The starting design is a 77-residue minibinder directed at a DNA-binding MarR family transcriptional regulator from Actinomycetes. All structures here are computed, and every change in binding is a prediction rather than a measurement.

Target sequence: MSTVGSVRNLMTELTSDEIRLWRAWTSASEVSRRRIADDVGAATGLSASDFGVLSRLVHLGEGTLRQNELAASMDWHRSRLSHQLSRMEQRGQVSRSSAGGGMVVTITDAGRAAIDAARPVHAEAVRKHLSGLVPEGQFDAFVDALERIAEGA

Starting binder sequence: MREFDIELKDDEGDPVWATLDYDGKDAVLDKDVDESEKDEKKRLFKEKFKDIEFTFEGDKVVFASEEQLEKLLALIQ

The two are predicted to dock like this:
């Protein structure tokens, strides 16, 4: 607030606590994601995008997902996922086929071996760079707050 | 190894995606992409980053200097 009694000026600027939250959120989300991806990539050769596709195929689809469902789960445009899948197909990690009026993505044996090998590395990276840094006793409240933010409620 | 997804635009304005892989030393464009797509993607990549000095040696992006490499990385991060 630039002057005493100007309530409108206070309502158009972030408070010091809000600035602290916004900066902490921006930094923590960017840095943790980058560090997790770096650890996984260094140990396994999988990019964050590779891991994201393979893990969803295994856990959401039991090895198979429709391409549009996979794109929606990643919040990606169809063209971006198509590019990613073409790269992964070239490496033998997934295959695509037509079934039931649409494109279906299936994890290969090589893709499954890759995600199985990467899973413990990813878990350790998450513990190191995210979950292990949340103070004991605050975990549930932290997750609840993040879920409310993601839902908009 | 870091992977950067880059949105390019074709001559009609439609999105064309490329991926730059950077291992801390070498930057490689679309190493896991069908050969028939690579020339067009390299052309579009040059157009998008026309202010950065580099050439292609195969799929490798060869920058005129470390400064040019850092300039590109700052734009795509």
């Amino acid at each position: 607030m630039s002057t005493v009694g100007s309530v409108r000026n206070l309502m158009t600027e972030l408070t010091s606590d809000e600035i602290r939250l916004w900066r902490a959120w921006t930094s923590a989300s960017e840095v943790s994601r980058r560090r997790i991806a770096d650890d996984v990539g260094a140990a396994t050769g999988l990019s964050a995008s590779d891991f994201g596709v393979l893990s969803r195929l295994v856990h959401l689809g039991e090895g198979t997902l429709r391409q549009n469902e996979l794109a929606a789960s990643m919040d990606w445009h169809r063209s971006r996922l198509s590019h990613q899948l073409s790269r992964m197909e070239q490496r033998g990690q997934v295959s695509r086929s037509s079934a039931g009026g649409g494109m279906v993505v299936t994890i290969t044996d090589a893709g499954r071996a890759a995600i199985d090998a990467a899973r413990p590395v990813h878990a350790e990276a998450v513990r190191k760079h995210l979950s292990g840094l949340v103070p004991e006793g605050q975990f549930d409240a932290f997750v609840d707050a993040l879920e409310r933010i993601a839902e908009g409620a | 190894m870091r992977e950067f997804d880059i949105e390019l635009k074709d001559d009609e304005g439609d999105p064309v995606w490329a991926t730059l892989d950077y291992d801390g030393k070498d930057a490689v464009l679309d190493k896991d992409v069908d050969e028939s797509e690579k020339d067009e993607k390299k052309r579009l990549f040059k157009e998008k980053f026309k202010d950065i000095e580099f050439t292609f040696e195969g799929d490798k992006v060869v920058f005129a200097s470390e400064e040019q490499l850092e300039k590109l990385l700052a734009l795509i991060q």

The binder sets its first two strands and a loop against a largely basic helix of the target. On strand 1, Glu3 hydrogen-bonds to the target's Ser47 and forms a salt bridge with Arg87, though it lies near the like-charged Asp50, while Asp5 pairs with Arg80. On strand 2, Trp17 rests against the target's Ser79, Arg80 and His83 and hydrogen-bonds to Ser79, Thr19 hydrogen-bonds to His83, and Asp21 pairs with Arg87. In the loop, Asp32 forms salt bridges with the target's Arg87 and Arg91, and Val33 leans on Arg87. Lys41, on the binder's first helix, hydrogen-bonds to His83.

Each trial mutates the template, meaning the best design so far, and is compared with it.

## Trial 1: positions 18 and 44

Valine in place of Ala18 and lysine in place of Leu44 probably leave the binder holding the target about as tightly in the prediction. Position 18, on strand 2, only grazes the target's His83 with either side chain, and position 44, on helix 1, has no lasting target contact before or after. Neither mutation adds anything at the interface, and the starting design remains the template.

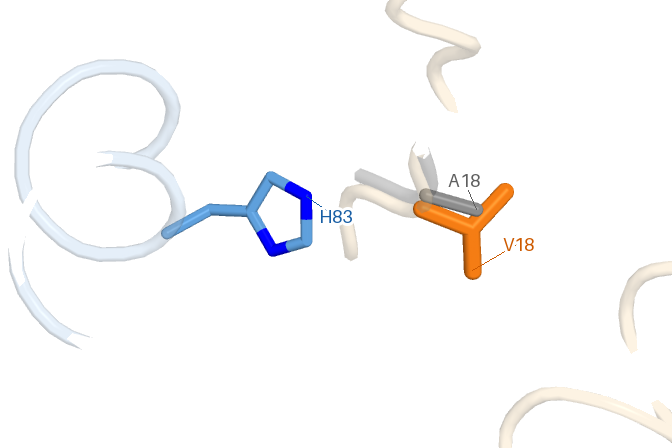
Valine in place of Ala18 beside the target's His83, with the old side chain gray, the new one orange and target residues blue. Here and below, any dashes link polar atoms that lie close in one sampled model; the text follows the consensus of the predictions, so the two can differ.

## Trial 2: positions 32, 61 and 64

With serine in place of Asp32, isoleucine in place of Val61 and lysine in place of Ala64, the binder's predicted hold loosens. Serine still touches the target's Arg87 but, being uncharged, gives up the salt bridges to Arg87 and Arg91. Positions 61, on strand 5, and 64, in a loop, stay clear of the target. The lost charge is the likeliest cause, though this trial does not isolate it.

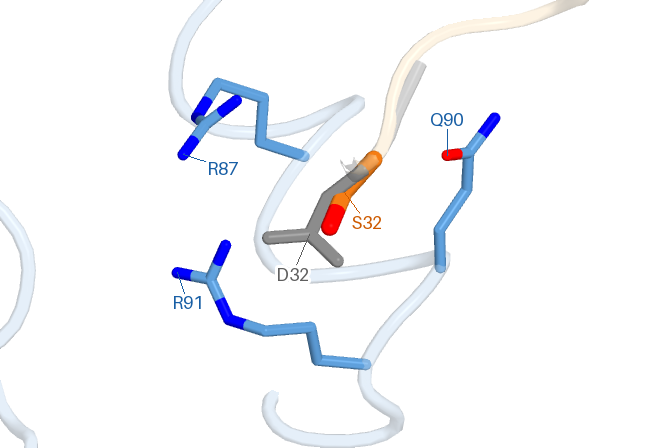
Serine in place of Asp32, with the target's Arg87, Gln90 and Arg91.

## Trial 3: positions 4, 32 and 44

Consider tyrosine in place of Phe4, serine in place of Asp32 and lysine in place of Leu44, which together are predicted to worsen binding. Positions 4, on strand 1, and 44 make no steady contact, and Ser32 again keeps only a touch on the target's Arg87. The binder's Arg2 gains a salt bridge to Asp38, and its Val33 a backbone hydrogen bond to Gln90, but these apparently do not compensate.

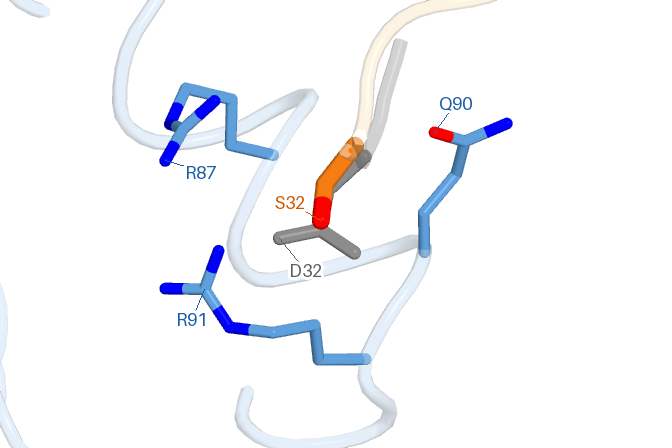
Serine in place of Asp32, near the target's Arg87, Gln90 and Arg91.

## Trial 4: position 31

Phenylalanine in place of Lys31 is a predicted loss for binding. This loop position goes from brushing the target's Arg87 to brushing His83, and its neighbours shift. The binder's Asp30 takes up a salt bridge with Arg87, while Asp32 leaves that arginine and hydrogen-bonds to Ser86. The backbone hydrogen bond to His83 passes from Trp17 to Thr19. One inference is that the shifted loop suits an aspartate at 32 poorly.

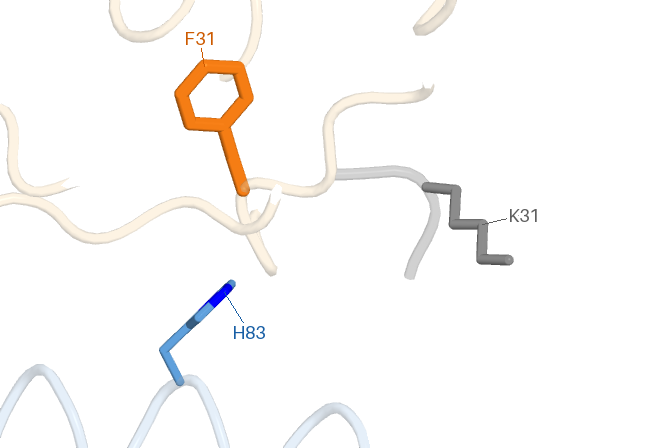
Phenylalanine in place of Lys31 near the target's His83, with the old binder laid onto the new pose.

## Trial 5: positions 3, 5 and 18

Predicted binding with asparagine in place of Glu3, glutamate in place of Asp5 and leucine in place of Ala18 worsens sharply. The variant has no reliable placement on the target, so its contacts cannot be read. Asparagine lacks the charge Glu3 offers the target's Arg87, glutamate lengthens the acid facing Arg80, and leucine adds bulk near His83. Any of these could contribute.

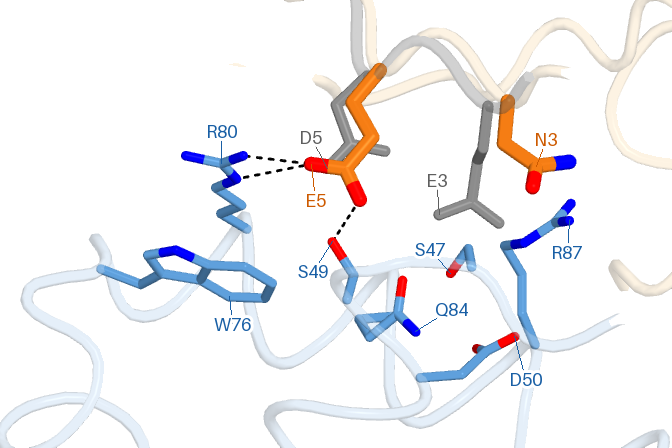
Glutamate in place of Asp5 and asparagine in place of Glu3, with target residues including Ser47, Asp50, Arg80 and Arg87.

## Trial 6: position 32

Think of serine in place of Asp32, on its own, as a predicted downgrade to binding. The resulting pose is too uncertain to describe, but the mutation is now isolated. In the starting loop, the acid that pairs with the target's Arg87 and Arg91 appears to be worth more than a small neutral side chain.

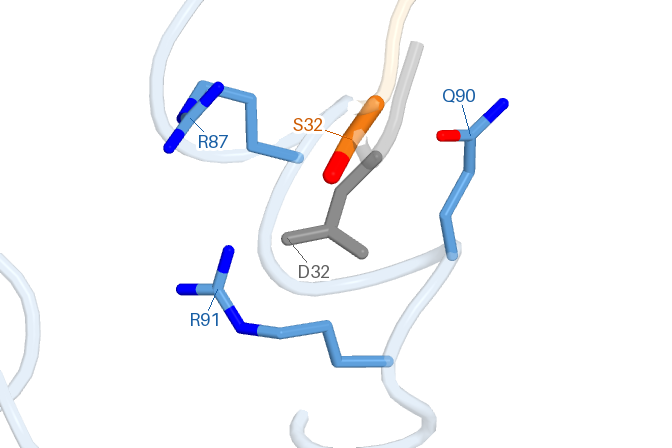
Serine in place of Asp32, shown with the target's Arg87, Gln90 and Arg91.

## Trial 7: positions 2, 3 and 5

Lysine in place of Arg2, arginine in place of Glu3 and asparagine in place of Asp5 probably leave the binder far less tightly bound, as modelled. No dependable pose emerges. The template's Arg2 only skims the target's Arg34 and Asp38, but Glu3 and Asp5 pair with Arg87 and Arg80. Removing both acids and putting a positive charge near Arg87 plausibly turns attraction into repulsion. The starting design is still the template.

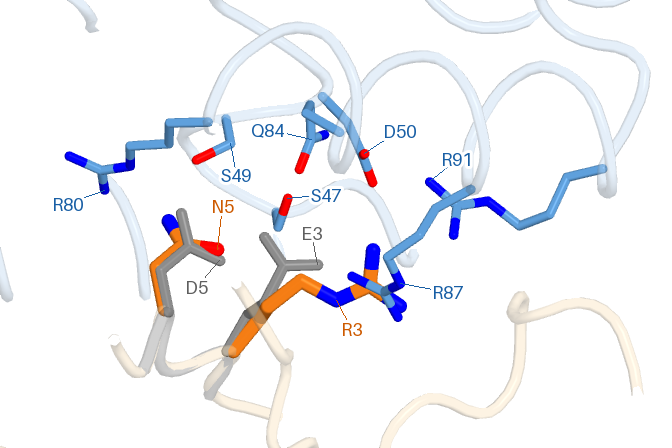
Arginine in place of Glu3 and asparagine in place of Asp5, laid onto the earlier design's pose, with target residues including Ser47, Asp50, Arg80 and Arg87.

## Trial 8: positions 11, 31 and 32

With glutamate in place of Asp11, phenylalanine in place of Lys31 and serine in place of Asp32, the predicted hold tightens. Loop position 11 stays off the target. Phe31 brushes the target's His83, and Ser32 hydrogen-bonds to that histidine, replacing the aspartate's salt bridges to Arg87 and Arg91. As in trial 4, the binder's Asp30 pairs with Arg87 and the backbone bond to His83 moves from Trp17 to Thr19. Lys41 loses its bond to His83.

The mutations at 31 and 32 are each unfavorable alone, so they may depend on each other: once Asp30 supplies the charge for Arg87, position 32 could be free for a neutral partner to His83. A role for Glu11 cannot be excluded. All three mutations enter the template.

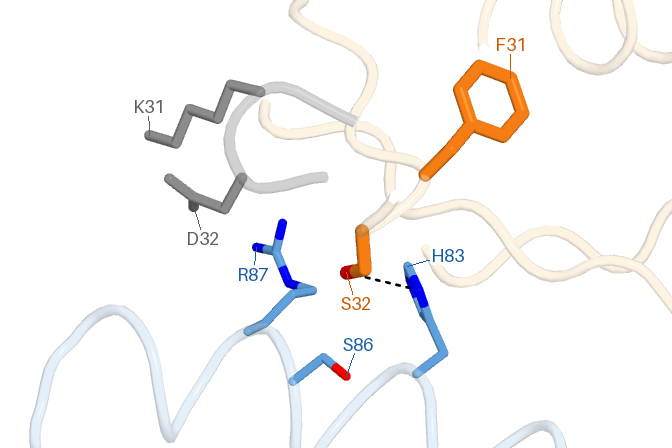
Serine in place of Asp32 and phenylalanine in place of Lys31, with the target's His83, Ser86 and Arg87 and the old binder laid onto the new pose.

## Trial 9: position 19

Consider asparagine in place of Thr19, which is expected to worsen binding greatly. The template's threonine hydrogen-bonds to the target's His83 through side chain and backbone and lies against Arg87, whereas the variant cannot be placed with confidence. Threonine's branched shape favors a strand and holds its hydroxyl close to the backbone. Asparagine is also polar, but likely misses that geometry.

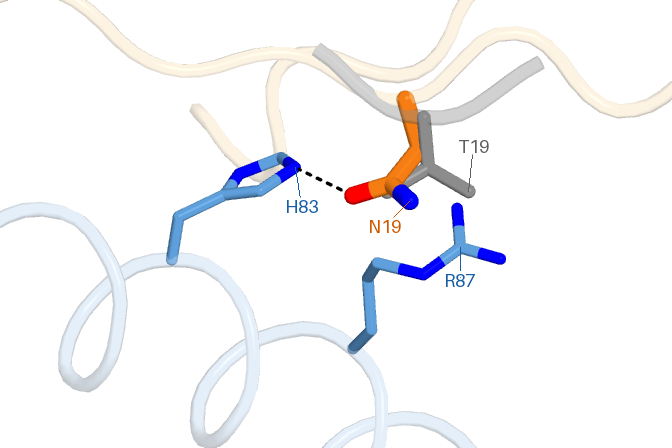
Asparagine in place of Thr19, with the target's His83 and Arg87.

## Trial 10: positions 5 and 43

Threonine in place of Asp5, together with lysine in place of Arg43, is a predicted gain for binding. Position 5 trades its salt bridge with the target's Arg80 for a glancing touch, Thr19 loses its backbone bond to His83, and position 43, on helix 1, has no steady contact either way. The contacts do not explain the gain. Threonine may steady strand 1, but neither mutation is isolated. Both join the template.

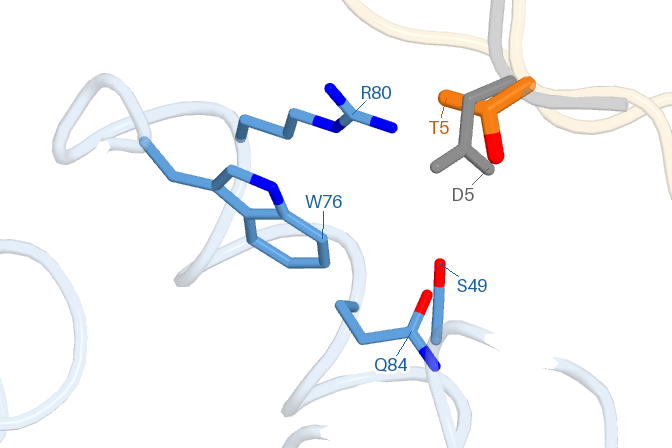
Threonine in place of Asp5, with the target's Ser49, Trp76, Arg80 and Gln84.

## Trial 11: position 32

Predicted binding with glutamine in place of Ser32 improves. Where serine only hydrogen-bonds to the target's His83, glutamine lies along His83, Ser86 and Arg87 and hydrogen-bonds to Ser86 and Gln90. Its greater length, ending in an amide that can both donate and accept hydrogen bonds, seems to let it span successive turns of the helix. Gln32 is carried into the template.

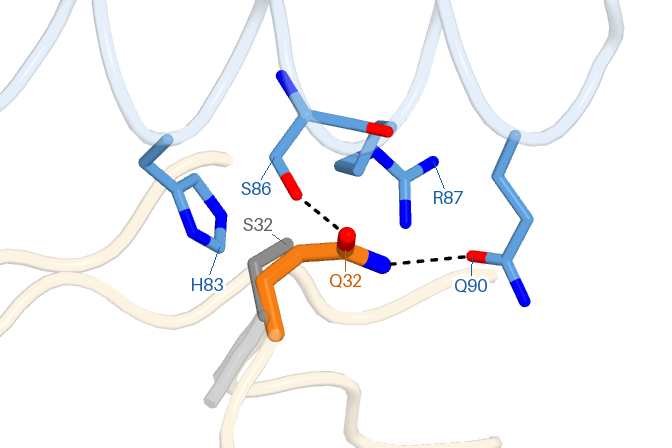
Glutamine in place of Ser32, with the target's His83, Ser86, Arg87 and Gln90.

## Trial 12: positions 3, 17 and 21

Think of glutamine in place of Glu3, phenylalanine in place of Trp17 and arginine in place of Asp21 as a large downgrade to predicted binding. The model finds no convincing pose. Of the acids that pair with the target's Arg87, one is neutralized and another reversed in charge, and phenylalanine has no ring NH to offer Ser79. Their separate effects are unknown.

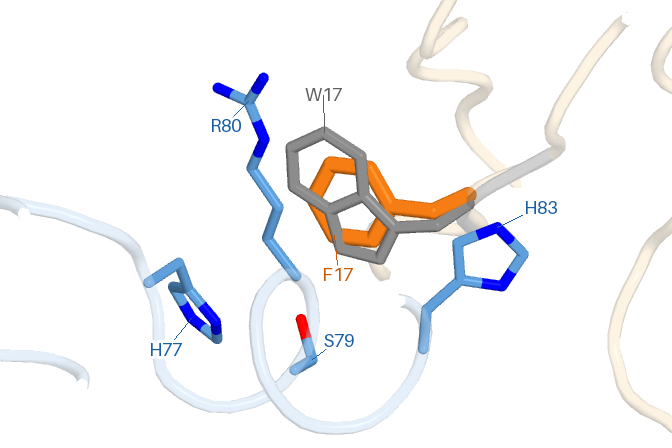
Phenylalanine in place of Trp17, laid onto the earlier design's pose, with the target's His77, Ser79, Arg80 and His83.

## Trial 13: positions 5, 31 and 32

Aspartate in place of Thr5, lysine in place of Phe31 and aspartate in place of Gln32 probably leave the binder much less tightly bound in the model. These are the starting residues, and old contacts return: Asp5 with the target's Arg80, Asp32 with Arg87 and Arg91, and Lys41 and the Trp17 backbone with His83. Thr19 adds a hydrogen bond to Arg87, and Lys31 stays off the target.

Gone are Gln32's contacts with His83, Ser86 and Gln90, along with the template's salt bridges from Asp30 to Arg87 and from Arg2 to Asp38. The arrangement of the loop appears to matter more than simply giving each target arginine an acid.

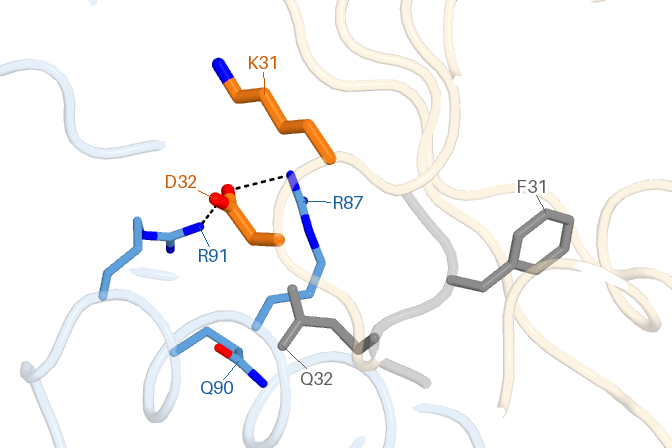
Aspartate in place of Gln32 and lysine in place of Phe31, with the target's Arg87, Gln90 and Arg91 and the old binder laid onto the new pose.

## Trial 14: positions 3, 17 and 21

With tyrosine in place of Glu3, serine in place of Trp17 and glutamine in place of Asp21, the computed hold loosens drastically. No trustworthy pose remains. Positions 3 and 21 can no longer form salt bridges with the target's Arg87, and serine is too small to cover Ser79, Arg80 and His83 as tryptophan does. Either loss could be responsible.

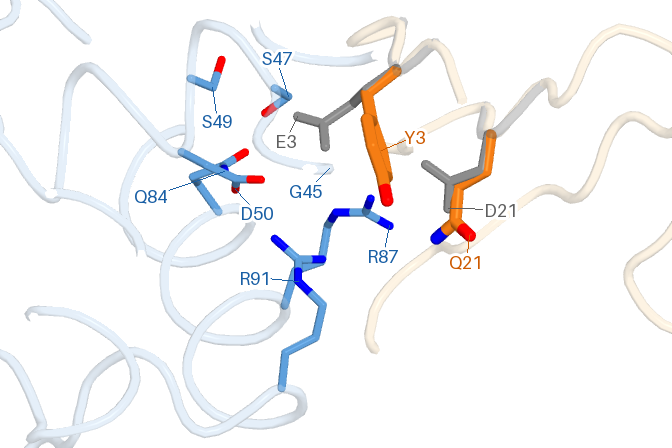
Tyrosine in place of Glu3 and glutamine in place of Asp21, laid onto the earlier design's pose, with target residues including Ser47, Asp50 and Arg87.

## Trial 15: position 31

Consider glutamine in place of Phe31, which is predicted to make binding far worse. The phenylalanine merely brushes the target's His83 and the glutamine merely brushes Arg87, but much changes around them. The binder's Gln32 leaves His83 and reaches to Arg91, Asp30 loses Arg87, and Arg2 loses Asp38, while Trp17 regains its backbone bond to His83. Phe31 therefore seems to act indirectly, by positioning the loop and its neighbours.

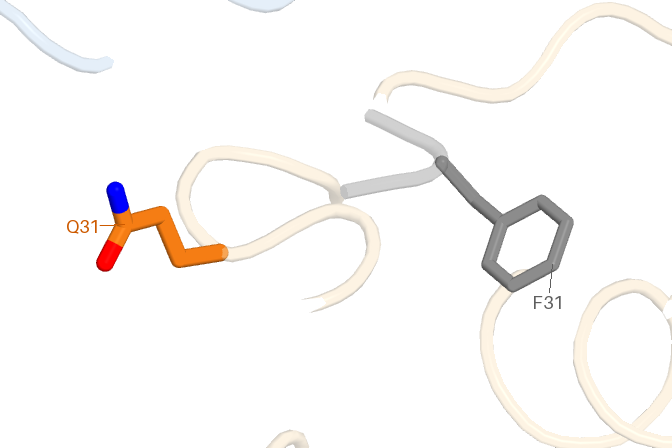
Glutamine in place of Phe31, with the old binder laid onto the new pose and no target residue close enough to be drawn.

## Trial 16: positions 17 and 32

Phenylalanine in place of Trp17, combined with aspartate in place of Gln32, is a large predicted loss for binding. Phe17 still rests on the target's Ser79, Arg80 and His83 and also meets His77, but lacks the hydrogen bond to Ser79. The shorter Asp32 keeps only Ser86, losing His83, Arg87 and Gln90. Thr19 recovers its backbone bond to His83, apparently too little to compensate. Either mutation may account for the drop.

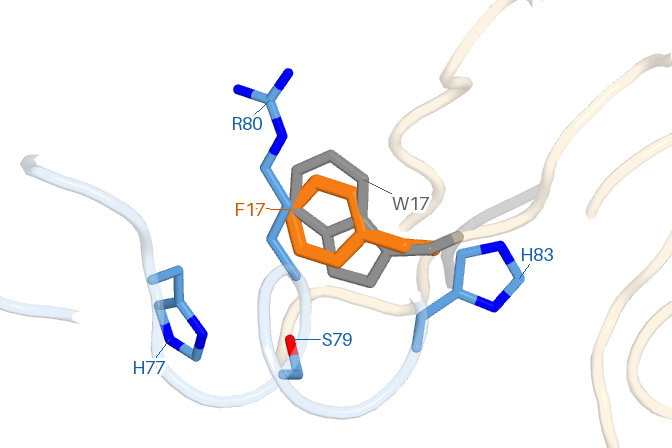
Phenylalanine in place of Trp17, with the target's His77, Ser79, Arg80 and His83.

## The final design

The best design is the template from trial 11, which carries Thr5, Glu11, Phe31, Gln32 and Lys43. It is predicted to bind far better than the starting design, and its modelled interface is confident.

Final binder sequence: MREFTIELKDEEGDPVWATLDYDGKDAVLDFQVDESEKDEKKKLFKEKFKDIEFTFEGDKVVFASEEQLEKLLALIQ

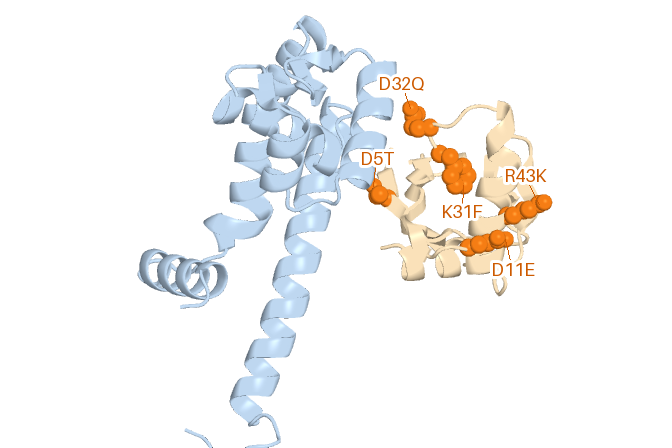
The whole final complex, with the target pale blue, the binder pale orange and the side chains that differ from the start as orange spheres.

## What this target wants

The predictions favor a binder that follows the target's helix from Ser79 to Gln90 and surrounds Arg87 with acids, here Glu3, Asp21 and Asp30. Glu3 also hydrogen-bonds to Ser47, and Arg2 pairs with the target's Asp38. On strand 2, they favor threonine at 19 for His83, and tryptophan at 17 to cover Ser79, Arg80 and His83 while bonding to Ser79. The evidence for positions 3, 17 and 21 comes only from combined mutations.

In the loop, the predictions favor phenylalanine at 31 together with a long, neutral, polar side chain at 32, where glutamine reaches Ser86 and Gln90. Salt bridges to the target's Arg80 and Arg91 appear dispensable. They disfavor removing or reversing the negative charges around Arg87, asparagine at 19, glutamine at 31, and an aspartate at 32 once Phe31 is present. Positions 31 and 32 are best judged as a pair, since the predicted value of each depends on the other.